A glutamate ringed by three antibody arginines was the most distinctive residue of this site on a bacterial addiction module toxin of the HicA family.

The target sequence: MTYTELTRKLRALGCEFMRPSRGSHEIWHNPRVNKSAAIPHHSGDIPKGTLHVILKQLKISREQIEKA

The starting antibody Fv: VH: QVQLQQSGPRLVRPSQTLSLTCAISGDSISNIDDRWSWIRQSPSRGLEWLGRTYYTSKWINDYAVSVKSRITVNPDTSRNQFTLQLNSVTPEDTALYYCARRDTGLPSPAFDYWGQGTLVTVSS VL: QSALTQPASVSGSPGQSITISCTGTSSDVEIFDSITWYQQHPDKAPKVLLYYVSRRASGVSSRFSGSKSGNTASLTISGLQAEDQADYHCSSFASGGRWVFGGGTKLTVL

Modelled complex:
């Protein structure tokens, strides 16, 4: 899953870009649960382990992201 | 072009409910990228964000702590508009009220379209 | 009381530079990475100048610049012009999908 695919799905689930962070990272926020995560903005796929951490931090299930 | 057109009473008595409507043209209220807010402005407090409504798989609201117990923001998809209801008003709620849009798909986090403003006076 | 504090007024002469401060009462320094500045002329809605501290909105003159240090963000206007006379507001994205604004600063160009 690329940055573009992930962030499109996150917006559909009500998450939003909050601010820039260090390097190529961006802080994204889930206002429904008041949680945030850092998302790398690189070309190519986000590593599977990194994707798992992002979704856990945002309180988003794999089922939710797959259906978005 | 996106345009926001406000309507509603300009005079409200203390303890009553302030009700305003914001009609949207050039965009859909249910656009998943959009956040629809009410913001007010007074000389003593400046600009004050009150709350928002937005659609994902359902309608969601977020409200400012200062008004959370008194505020409701309701979408109306059939009329492509949203309303502010502020209960139990006092003279401290006298302000110029704006509706505003933020597009979360843009790089800027700013409110990019604003209604014309409605000056609401709360007085006996 | 606003969560962000701005001076009530500042003034300057044409051609000078001025700076408007925006200081948080919050210990959360991350909100100052989301600082947005608006310009508001009389009887008009606010219009964005800068976002994320220092990024200029499209069409905004390079005379407007922004910075931050700790809990204080600053808007600097160089080469003051008469049309810069307006109210200036800082705002930030806050947790829980909320927004906060400063109290506003009236700039007078003498």

All structures and outcomes here were computed, and none was confirmed by experiment. Numbering is sequential along each chain, and binder residues are labelled heavy-chain or light-chain.

The glutamate, target E16, lay on a strand and formed salt bridges with heavy-chain R35, R52 and R102. The light chain covered the adjoining target residues, F17 to P20. Each step made one mutation in the working design, the best variant so far.

The first step, light-chain F93R in CDR-L3, replaced a ring resting on target M18 and H29. In the prediction, it appeared to impair binding and was dropped. The arginine could not be placed reliably, but a charged group probably suited the methionine surface poorly.

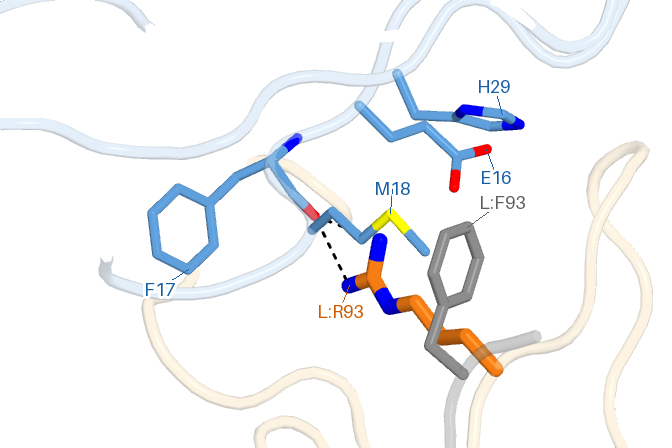
Light-chain F93R near target E16, F17, M18 and H29, with the old side chain gray, the new one orange and target residues blue. Dashes in these pictures mark polar contacts in a single prediction; a bond that most other predictions lack is treated as absent in the text.

Heavy-chain R52F, in CDR-H2, changed one of the arginines paired with target E16. The short version: likely worse predicted binding, so the arginine stayed. No dependable pose emerged, although phenylalanine's inability to form a salt bridge offered a plausible reason.

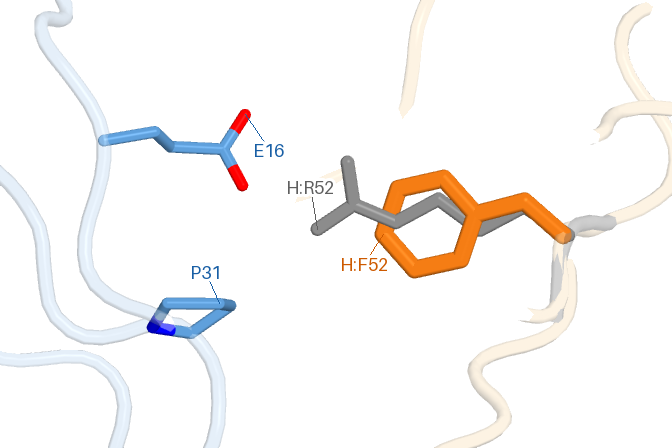
Heavy-chain R52F, laid onto the earlier design's pose, with target E16 and P31.

Light-chain S34G, in CDR-L1, removed a serine hydrogen-bonded to the backbone of target M18. In this variant, the binder's predicted hold was essentially unchanged, and serine was retained. Glycine made no consistent contact, suggesting that the bond contributed little.

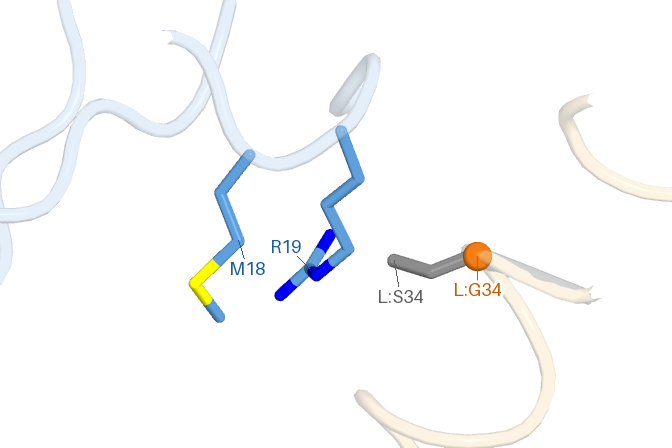
Light-chain S34G beside target M18 and R19.

Light-chain Y52R, in CDR-L2, exchanged a tyrosine lying against target F17 and P20. With it in place, predicted binding was weaker than for the working design, which kept its tyrosine. The new pose was uncertain, but the two nonpolar target rings presumably preferred an aromatic partner.

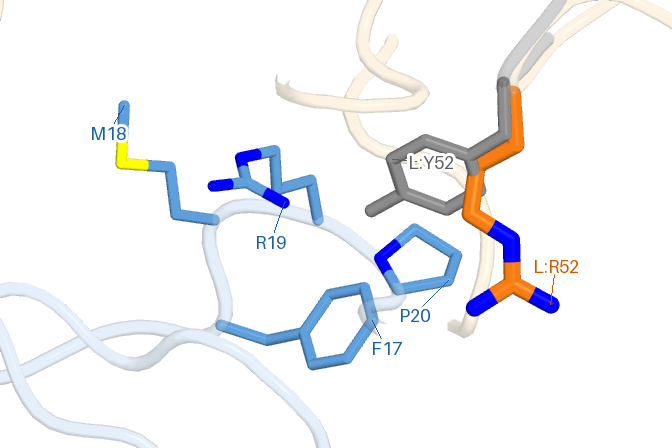
Light-chain Y52R, laid onto the earlier design's pose, with target F17, M18, R19 and P20.

Heavy-chain T56V, in CDR-H2, altered a threonine touching the target's helical A12 and L13. It appeared to improve computed binding and entered the working design. Valine sat against target A12 and G14. Swapping a hydroxyl for a methyl preserved the branched shape and probably matched this small nonpolar patch better.

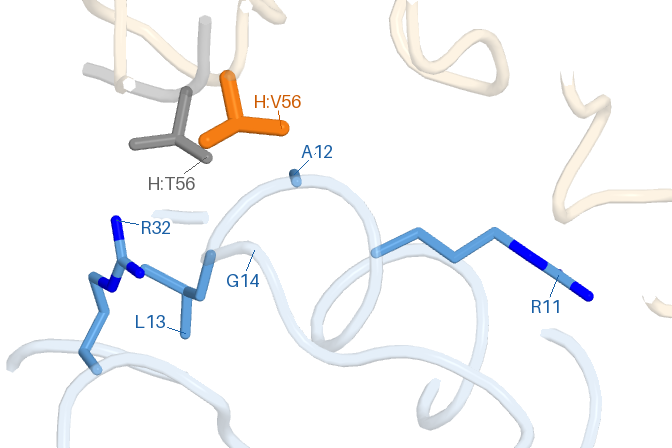
Heavy-chain T56V with target R11, A12, L13, G14 and R32.

Light-chain F93G deleted the side chain covering target M18 and H29. In short, the prediction was far worse binding, and the mutation was discarded. No trustworthy pose was found. Since arginine had also fared poorly here, the ring's packing likely mattered, and glycine may have loosened the loop as well.

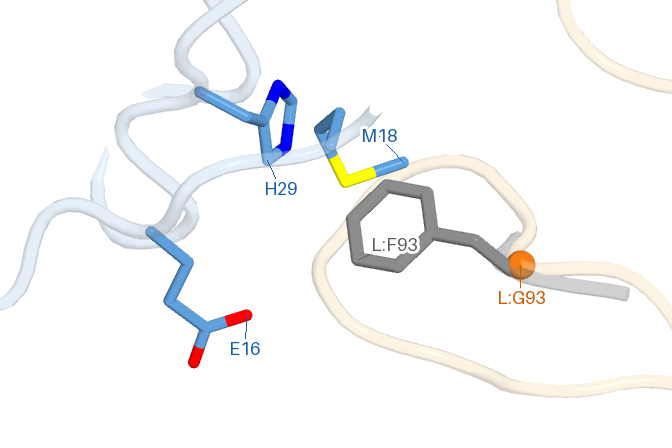
Light-chain F93G near target E16, M18 and H29.

Heavy-chain I60Y, in CDR-H2, replaced an isoleucine leaning on the target loop residue R32. This variant's predicted hold was far stronger, and it became the working design. Tyrosine touched the same arginine, so the gain perhaps came from the kind of contact: an aromatic face can attract a positive charge in a way an aliphatic chain cannot.

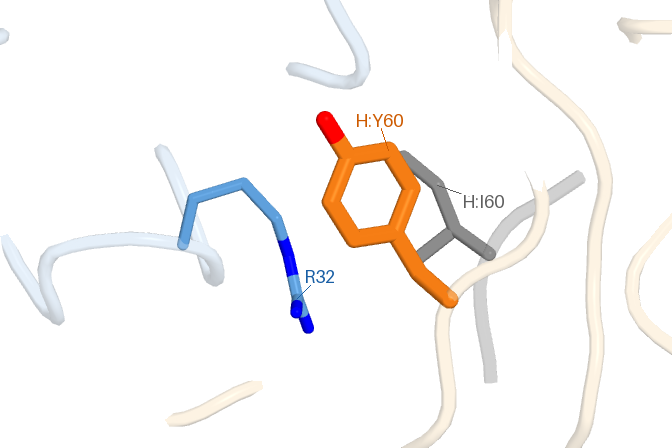
Heavy-chain I60Y beside target R32.

Light-chain E30D, in CDR-L1, shortened an acid that lay along target R19 and formed a salt bridge with it. With aspartate in place, modelled binding was stronger than for the working design, and the mutation was kept. The bridge survived, while the side chain now rested on target M18. Light-chain V29 gained contact with target R19, and light-chain Y52 met target M18 and hydrogen-bonded to its backbone. A close approach between two positive charges, heavy-chain R52 and target R32, also disappeared. The shorter acid may have let the light chain settle more snugly.

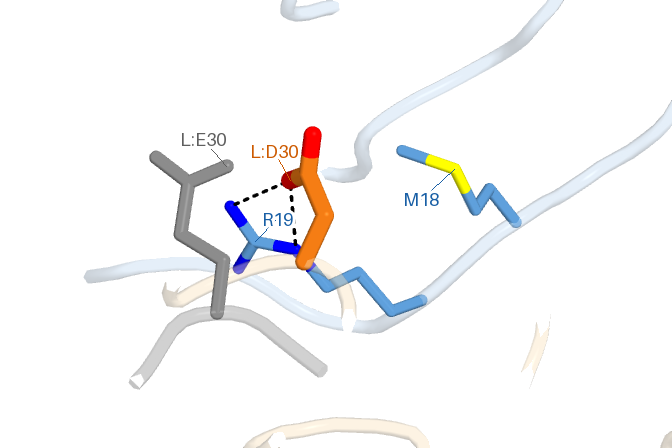
Light-chain E30D with target M18 and R19.

Light-chain S95G, in CDR-L3, trimmed a serine that only grazed target H29 and N34. The computed verdict: likely better binding, so glycine was carried forward. It brushed the same residues just as lightly, and the contacts did not explain the gain.

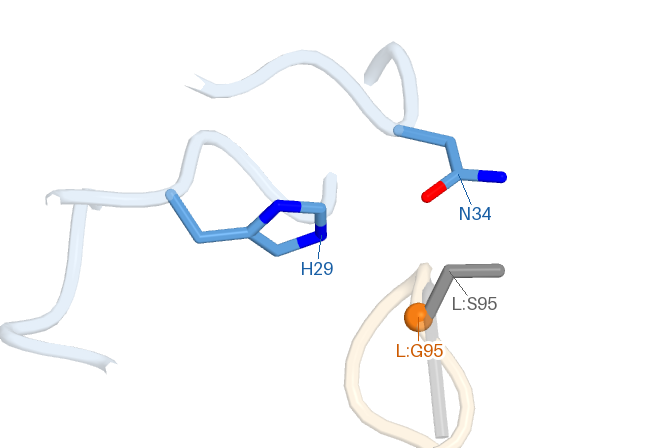
Light-chain S95G near target H29 and N34.

Heavy-chain V56A shrank the valine, which by then rested on target G14. The binder's modelled hold was weaker, so valine remained. Alanine merely skimmed target R11, A12 and G14. Heavy-chain D33 gained a salt bridge to target R11, but heavy-chain R35 lost its packing against target E16, and heavy-chain R52 again neared target R32. Alanine was probably too small to fill the space.

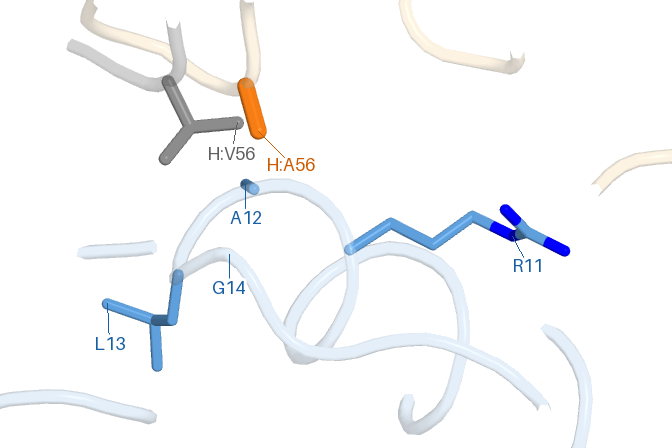
Heavy-chain V56A with target R11, A12, L13 and G14.

Heavy-chain Y60D put an acid where the ring met target R32. With it in place, expected binding was about the same as for the working design, which retained tyrosine. Aspartate formed a salt bridge with that arginine, while heavy-chain V56 gained contacts with target A12 and L13 and a backbone hydrogen bond to target R32. Charge pairing, together with these adjustments, apparently made up for the ring.

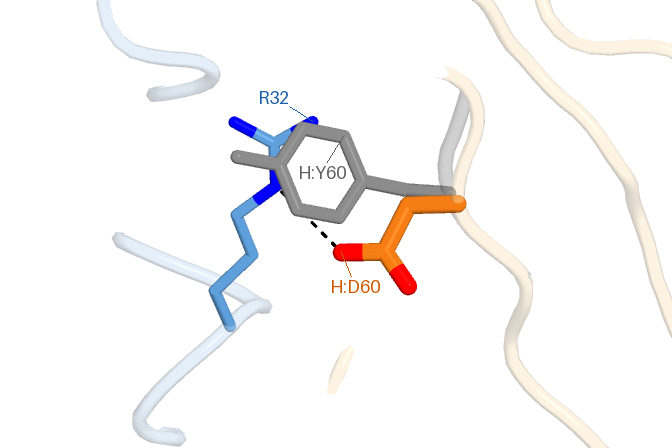
Heavy-chain Y60D beside target R32.

Heavy-chain Y54P, in CDR-H2, replaced a tyrosine hydrogen-bonded to target R32. It appeared to impair predicted binding severely and was set aside. Proline found no lasting partner, and light-chain V29 and D30 lost their packing against target R19 and M18, respectively. Such distant losses suggested that proline distorted the loop and shifted the binder, besides removing a bond.

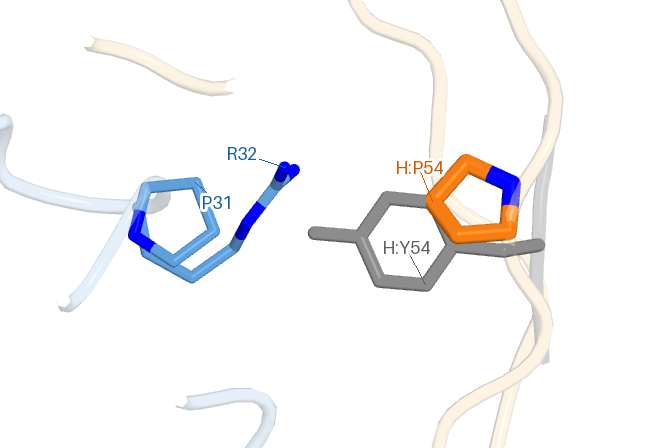
Heavy-chain Y54P near target P31 and R32.

Heavy-chain G105W, in CDR-H3, added a large ring where glycine scarcely reached target R11. The prediction in brief: likely no change, and glycine stayed. Tryptophan lay against that arginine, but heavy-chain T104 lost a hydrogen bond to it, so the two effects may have cancelled.

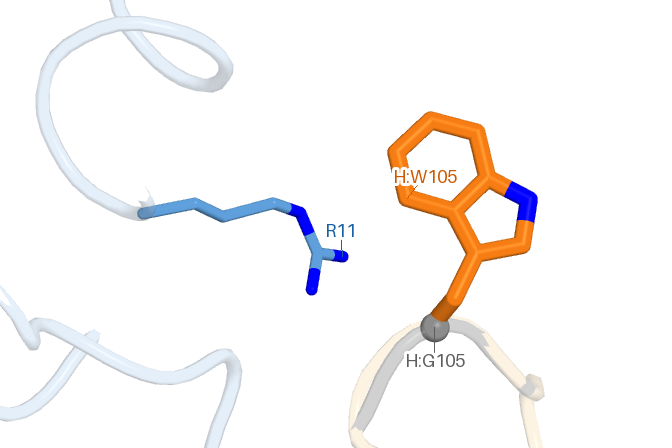
Heavy-chain G105W beside target R11.

Heavy-chain R102A, also in CDR-H3, removed a salt-bridge partner of target E16. In this variant, the computed hold was far weaker, so arginine was retained. Alanine made no stable contact, heavy-chain T104 lost its hydrogen bonds to target R11, and light-chain V29 came away from target R19. A new bridge from heavy-chain D33 to target R11 evidently did not compensate. Heavy-chain R102 likely both anchored the glutamate and positioned its own loop.

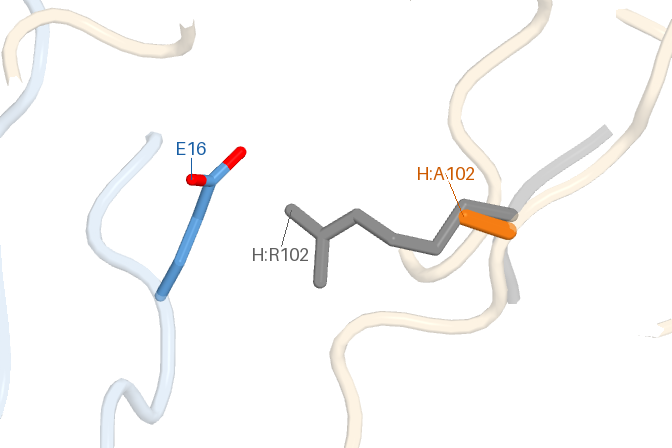
Heavy-chain R102A with target E16.

Light-chain W99R, in CDR-L3, changed a residue with no persistent target contact. It appeared to have no effect on predicted binding and was not adopted. Arginine did not engage the target either, which probably explained the tolerance.

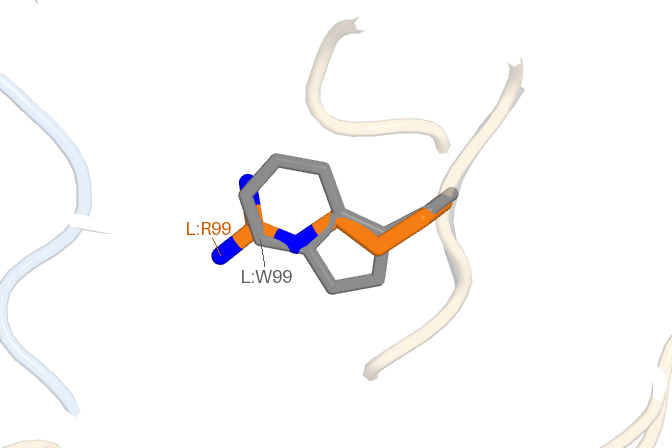
Light-chain W99R, with no target residue close enough to be drawn.

Heavy-chain V56S put a small polar residue in place of the valine touching target G14. The short version: likely worse modelled binding, leaving the working design as it was. Serine hydrogen-bonded to the backbone of target R11, and heavy-chain D33 paired with that arginine. However, packing against target E16 and R19 was reduced, and heavy-chain R35 and R52 approached the like charges of target R11 and R32, respectively. Valine had outranked threonine, alanine and serine, suggesting that nonpolar bulk counted for more here than a hydrogen bond.

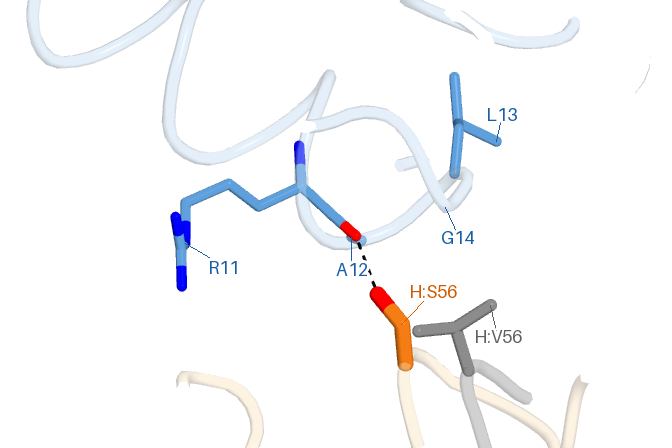
Heavy-chain V56S with target R11, A12, L13 and G14.

The best design overall carried heavy-chain T56V and I60Y with light-chain E30D and S95G. Its interface was confidently modelled, and its predicted binding was far better than that of the start.

Its sequence: VH: QVQLQQSGPRLVRPSQTLSLTCAISGDSISNIDDRWSWIRQSPSRGLEWLGRTYYVSKWYNDYAVSVKSRITVNPDTSRNQFTLQLNSVTPEDTALYYCARRDTGLPSPAFDYWGQGTLVTVSS VL: QSALTQPASVSGSPGQSITISCTGTSSDVDIFDSITWYQQHPDKAPKVLLYYVSRRASGVSSRFSGSKSGNTASLTISGLQAEDQADYHCSSFAGGGRWVFGGGTKLTVL

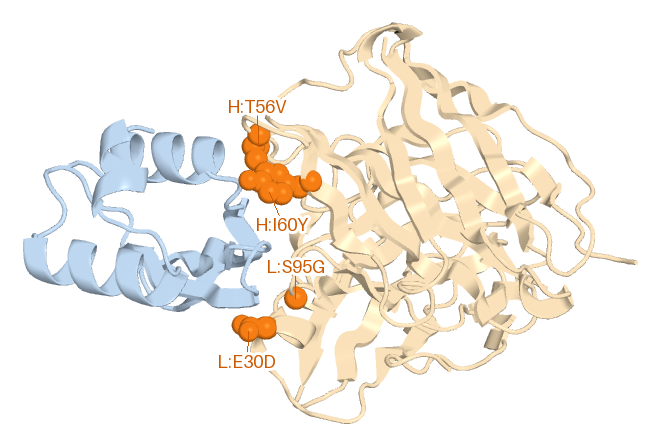
The whole final complex, with the target pale blue, the binder pale orange and the side chains that differ from the start as orange spheres.

Taken together, the predictions favored a binder that matched the target's charges and covered its nonpolar patches. Target E16 called for arginines at heavy-chain 52 and 102, accompanied by the untested heavy-chain R35. Target R19 was met by acids at light-chain 30 and 33, with aspartate preferred at 30. Target R32 was best served by tyrosine at heavy-chain 54 and either tyrosine or aspartate at heavy-chain 60. Aromatic rings at light-chain 52 and 93 suited the surface formed by target F17, M18, P20 and H29, while valine was favored at heavy-chain 56 and glycine at light-chain 95.

The substitutions tried at light-chain 34 and 99 and heavy-chain 105 made little difference. The predictions argued against taking arginines away from target E16, trading the light-chain contact rings for charged or tiny residues, placing proline at heavy-chain 54, and making heavy-chain 56 smaller or more polar.